Engineer: How does a binder grip a site where greasy side chains and prolines lie among loop backbone, lysines and glutamates? It has to cover the nonpolar parts without leaving polar groups short of partners. The target is a CoA-binding domain-containing protein from unclassified Elusimicrobiota, and the binder is a nanobody.

Target sequence: MEDIIKEFLNQKNIAIAGSFKSKEKVAYEILLKLKNKGYNVFPVNPNLKDVEGLKCYSTVKDIPLKIDAIDIVTPPVVTEKIVEDCKNKGVKYVWMQPGAESEKAIKFCNDNNIKVIHNSCLLVQNI

Starting nanobody: EVQLVESGGGLVRAGGSLRLSCAASLRTSNSYIFYMGWFRQDPGKEREFVAAIGWFTNYTSYPDSVKGRFTISKDNARNAVYLQMNNLKPEDTAVYYCAVNRSVFGDLKNFDYWGQGTQVTVSS

Analyst: Every structure and outcome here is a computed view of the interface, with no laboratory measurement behind it. Residues are numbered sequentially along each chain, without an antibody numbering scheme.

Engineer: The starting design is our running best. Is the F34V/Y35F/F105N candidate predicted to bind less well?

Analyst: Yes, less well. In CDR1, F34 originally rests against target V26 and P98, while Y35 hydrogen-bonds to the backbone of target E24. In CDR3, F105 covers target V73, T74, P75 and G99. The candidate has no reliable placement on the target, and the blame cannot be divided among its mutations.

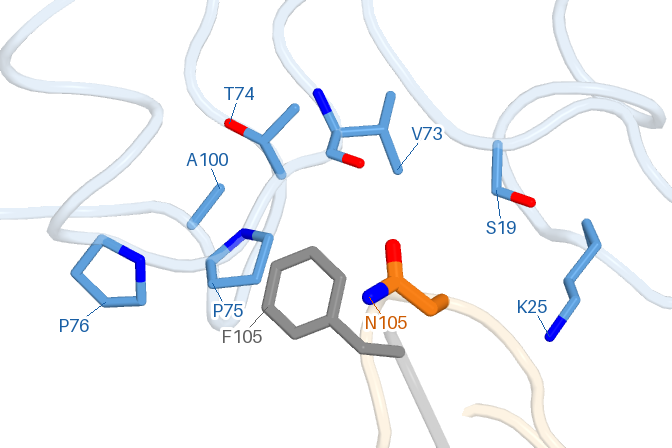
F105N is shown near target V73, T74 and P75, with the old side chain gray, the new one orange and target residues blue. In every panel, a dashed line is a polar contact in that particular model; the description keeps to bonds found in a majority of the models.

Engineer: How does F56N stack up against the running best on predicted binding?

Analyst: Behind it. F56, in CDR2, lies against the target's helical residues L123 and V124. With asparagine, no dependable binding arrangement emerges. A small polar amide is probably a poor partner for those hydrocarbon side chains.

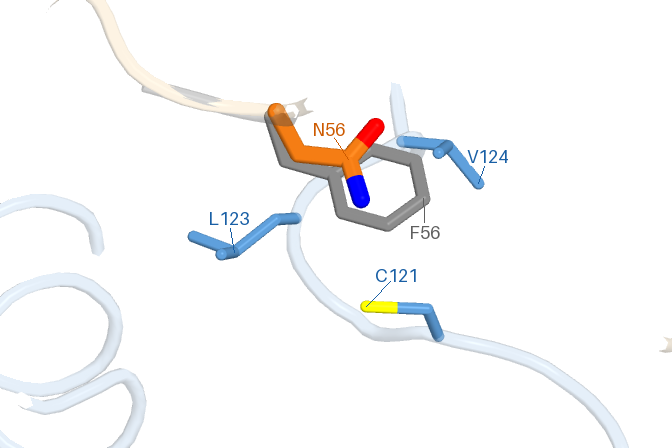
F56N, laid onto the earlier design's pose, is shown beside target L123 and V124.

Engineer: Say whether F105W is expected to hurt or help binding.

Analyst: It helps, and becomes part of the running best. Tryptophan keeps phenylalanine's contacts with target T74, P75 and G99, gives up V73, and reaches P76 and A100. It also hydrogen-bonds to the backbone of target G99, so its broader ring and its NH plausibly both contribute.

Nearby, binder V104 gains packing against target Q97 and a backbone hydrogen bond with target P98. Binder Y35 and T57 lose their packing against target E24 and E29, respectively.

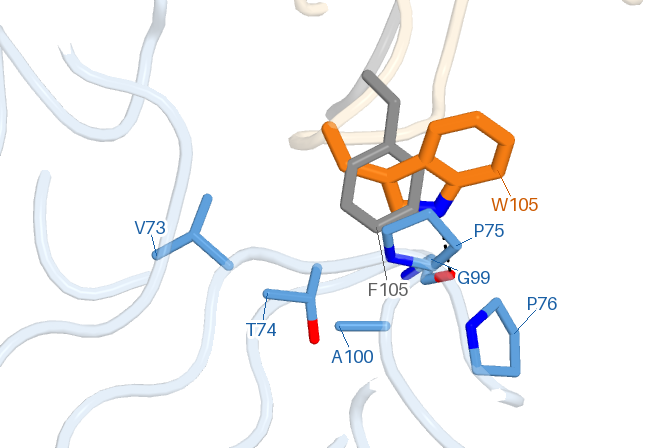
F105W is shown among target V73, T74, P75, P76, G99 and A100.

Engineer: With W105 in place, does F34V do anything to binding at all?

Analyst: Yes, it greatly weakens predicted binding. In the running best, F34 spans target V26, P98 and C121, whereas the valine candidate cannot be placed with confidence. Valine is hydrophobic too, but may be too short to fill that space.

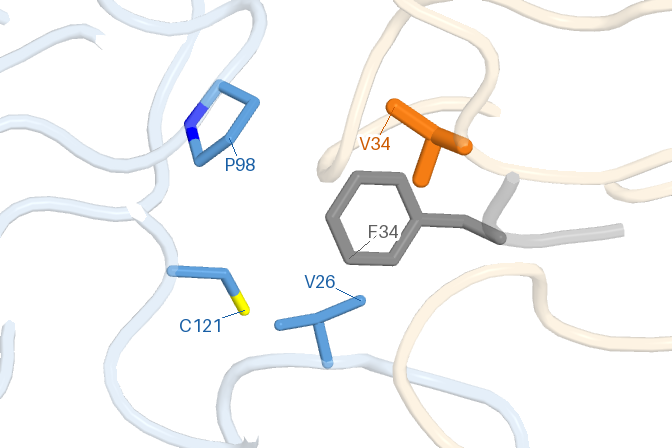
F34V is shown with target V26, P98 and C121.

Engineer: So if I introduce F56T, does binding go down?

Analyst: Yes, it drops sharply in the prediction. The ring that meets target L123 and V124 is gone, and the complex becomes uncertain. Threonine's methyl group probably offers too little nonpolar surface to replace it.

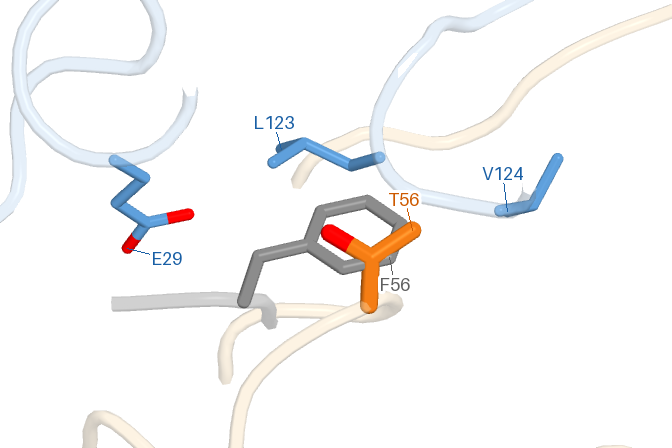
F56T is shown near target E29, L123 and V124.

Engineer: True or false: compared with the running best, Y32I changes binding very little.

Analyst: False; modelled binding deteriorates badly. Y32, in CDR1, lies against target P98, S120, C121 and V124 and hydrogen-bonds to the C121 backbone. Isoleucine has neither ring nor hydroxyl, and without a trustworthy structure, this candidate cannot tell us which loss matters.

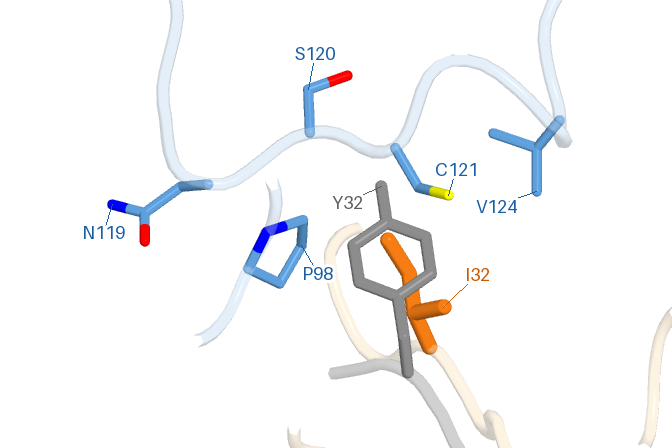
Y32I is shown beside target P98, S120, C121 and V124.

Engineer: Does the Y32L candidate bind less well than the running best?

Analyst: Yes, it is predicted to bind far less well. Leucine branches farther from the backbone than isoleucine, yet it too yields no reliable replacement for tyrosine's contacts around target P98 and C121. Hydrophobicity alone seems insufficient.

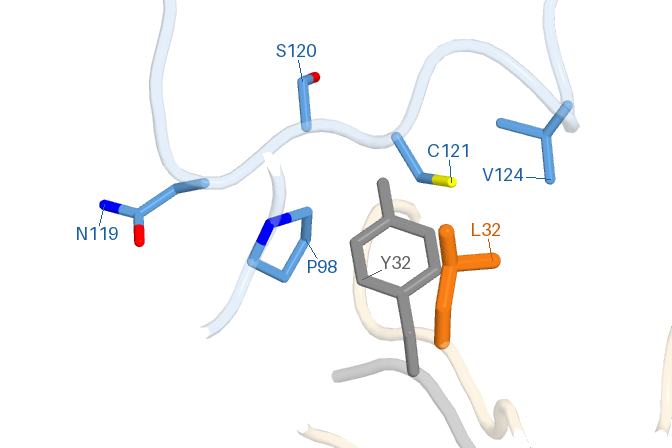
Y32L is shown with target P98, S120, C121 and V124.

Engineer: How does Y32Q stack up on computed binding?

Analyst: Far behind the running best. Glutamine can form hydrogen bonds, but the candidate finds no convincing fit. Together, these substitutions suggest that the surface around target P98 and C121 prefers a flat aromatic ring, a common partner for proline.

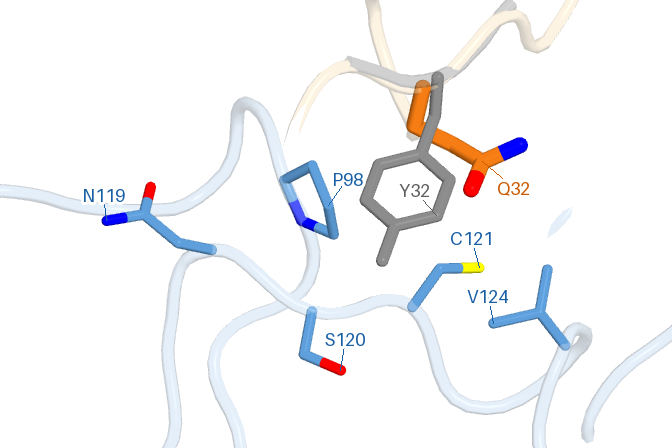
Y32Q is shown near target P98, S120, C121 and V124.

Engineer: Say whether Y59N hurts or helps.

Analyst: It hurts predicted binding severely. Y59, in CDR2, leans on target E24, and with asparagine the binder's placement is unresolved. The ring may cover the carbon portion of the glutamate, though such modest contact does not fully explain so large a loss.

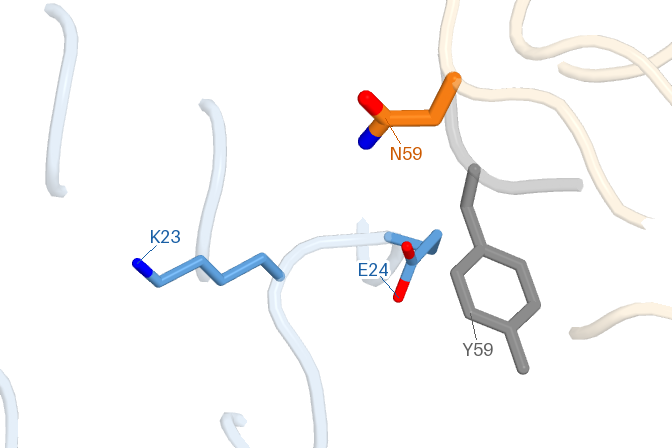
Y59N is shown beside target K23 and E24.

Engineer: Does F56P do anything to binding?

Analyst: Yes, it is expected to weaken it greatly. Phenylalanine's packing against target L123 and V124 gives way to an uncertain complex. Proline could distort CDR2, but asparagine and threonine also lose here, so the missing large hydrophobic side chain is the simpler inference.

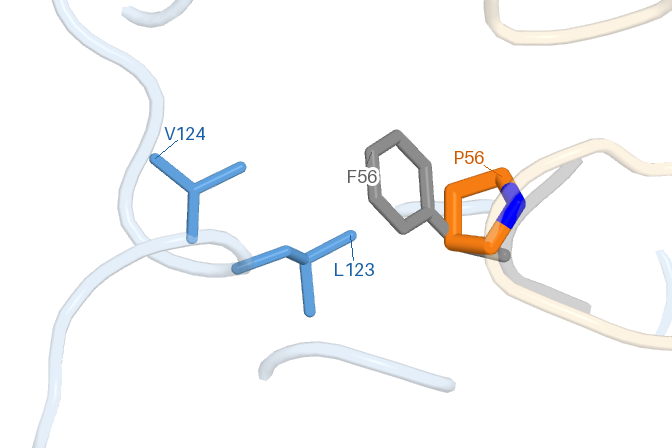
F56P, overlaid on the earlier design's pose, is shown with target L123 and V124.

Engineer: So if I introduce S103N, does binding go down?

Analyst: No, predicted binding goes up substantially, and S103N joins F105W in the running best. Both serine and asparagine at this CDR3 position only graze target P98 and G99, so direct contacts do not explain it. Elsewhere, binder Y59 now meets target K23, and the backbones of binder W105 and G106 hydrogen-bond to target K25. Asparagine may favor a loop shape that presents those backbone groups to the lysine.

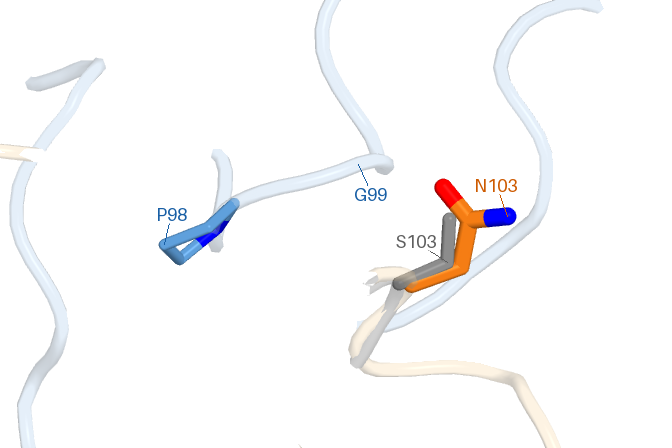
S103N is shown near target P98 and G99.

Engineer: True or false: against that new running best, T57V changes binding very little.

Analyst: False; computed binding deteriorates greatly. T57, in CDR2, touches target E24, while valine touches both E24 and E29. The shape is similar, but a methyl replaces the hydroxyl, which probably suits these acidic neighbors poorly. Added contact need not mean a better interface.

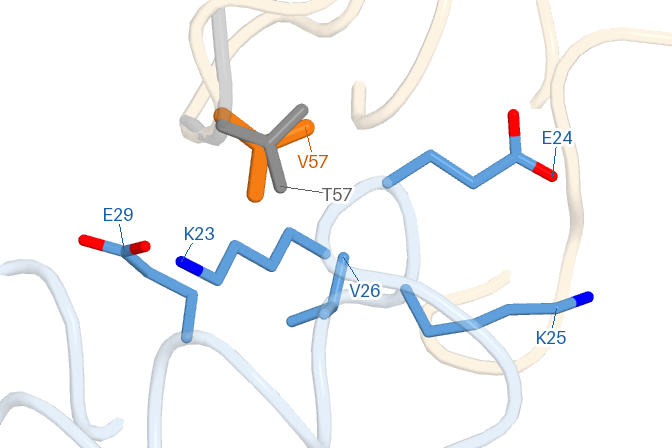
T57V is shown among target E24, V26 and E29.

Engineer: Does reverting with W105F make it bind less well?

Analyst: Yes, far less well in the prediction, so tryptophan stays. W105 covers target T74, P75 and P76 and hydrogen-bonds to target G99 and, through its backbone, K25. Phenylalanine contacts target V73, T74, P75, G99 and A100 but makes neither bond, which may account for the drop.

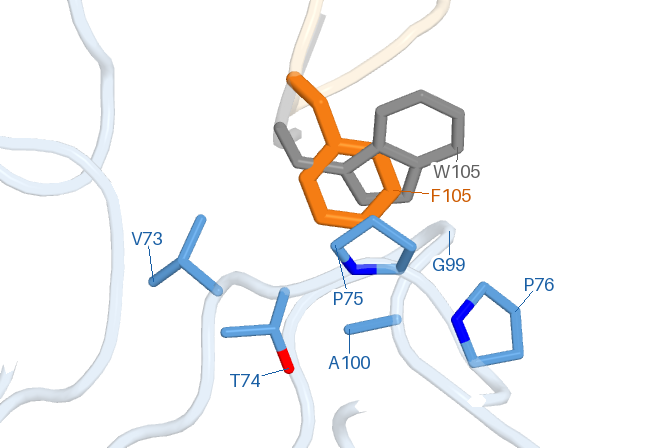
W105F is shown with target V73, T74, P75, P76, G99 and A100.

Engineer: How does R102Y/V104R/W105V stack up against the running best?

Analyst: Far behind on predicted binding. Within CDR3, R102 only brushes target P98, V104 nestles against target V26, V73, Q97 and P98, and W105 covers the loop around target P75. The candidate has no credible docked structure. Crowding a charge into valine's space or removing the large ring could each be costly, but their effects are not separated.

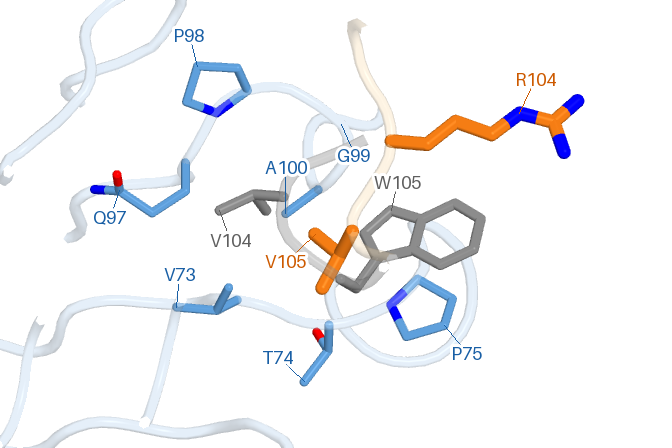
W105V and V104R are shown near target V73, P75, Q97 and P98.

Engineer: Say whether Y32F/F34L/W105F hurts or helps.

Analyst: It helps predicted binding, and all three mutations enter the running best. F32 keeps target P98 and C121, losing S120, V124 and the hydrogen bond to C121. L34 also keeps target P98 and C121 but lets go of V26. F105 sits against target V73, T74, P75 and G99 without tryptophan's hydrogen bonds.

Other contacts shift too. Binder T57 reaches target V26, and binder N58 gains packing and a backbone-to-backbone hydrogen bond with target K23. Binder Y59 leaves that lysine, while binder Y35 loses target V26 and its bond to the E24 backbone. Since W105F alone is strongly unfavorable, the CDR1 mutations apparently compensate, perhaps by letting CDR2 settle differently. Neither can be credited individually.

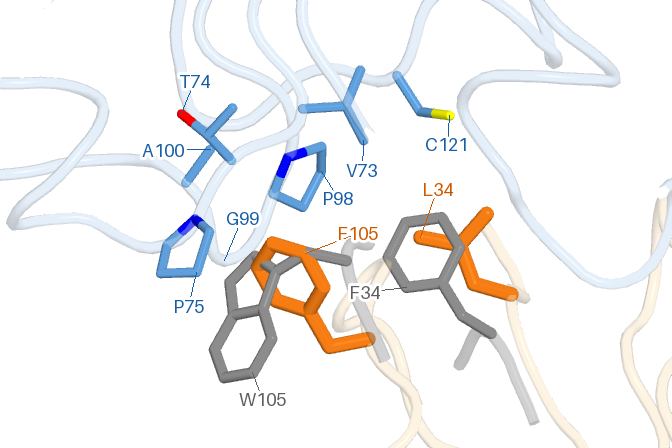
W105F and F34L are shown with target V73, P75, P98, G99 and C121.

Engineer: Does F56Y/R102T/F105L do anything to binding from there?

Analyst: Yes, it weakens modelled binding greatly, and the running best stands. The mutations add a hydroxyl to the ring facing target L123 and V124, shorten a residue that skims target P98, and remove the ring over target V73, T74, P75 and G99. The resulting complex is too uncertain to show new contacts, and no single mutation can be blamed.

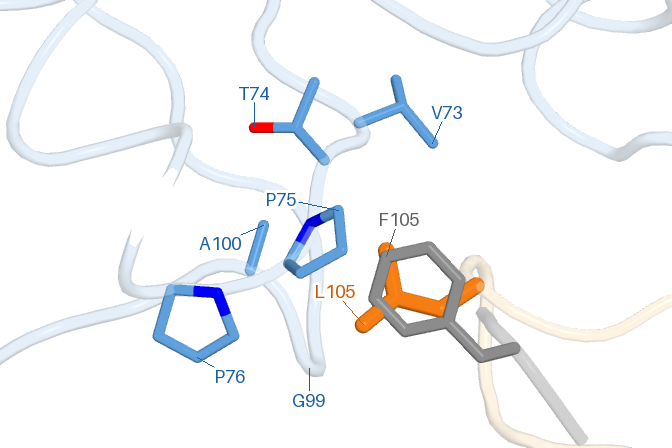
F105L is shown beside target V73, T74, P75 and G99.

Engineer: Which design comes out best overall?

Analyst: The one carrying Y32F/F34L/S103N, with position 105 back at its original phenylalanine. Its interface is confidently modelled, and it is predicted to bind far better than the start.

Final nanobody: EVQLVESGGGLVRAGGSLRLSCAASLRTSNSFILYMGWFRQDPGKEREFVAAIGWFTNYTSYPDSVKGRFTISKDNARNAVYLQMNNLKPEDTAVYYCAVNRNVFGDLKNFDYWGQGTQVTVSS

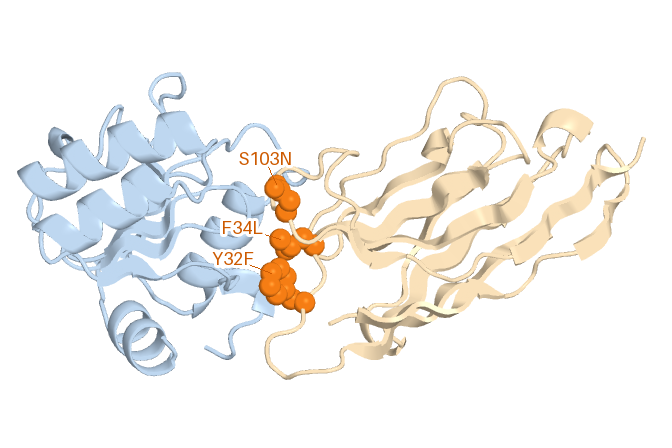
The whole final complex is shown with the target pale blue, the binder pale orange and side chains that differ from the start as orange spheres.

Engineer: What does this target want from a binder?

Analyst: The predictions favor nonpolar packing from all three CDRs. Against target P98 and C121, they prefer an aromatic ring at binder position 32 and a hydrophobic residue longer than valine at 34. They favor binder F56 against target L123 and V124, and the best design retains V104 against target V26, V73 and P98. Binder position 105 does best with an aromatic ring over target P75: tryptophan when compared alone, although phenylalanine serves alongside F32 and L34.

Around the target's charged K23, E24 and E29, the favored CDR2 has T57 and N58 hydrogen-bonding to target backbone, with Y59 resting on E24. Asparagine is preferred to serine at binder position 103, probably for an indirect effect on the loop.

The predictions argue against nonaromatic residues at binder position 32, valine at 34 or 57, and small replacements at 56 or 59. They also favor judging mutations in combination, because one that loses alone can belong to a better interface.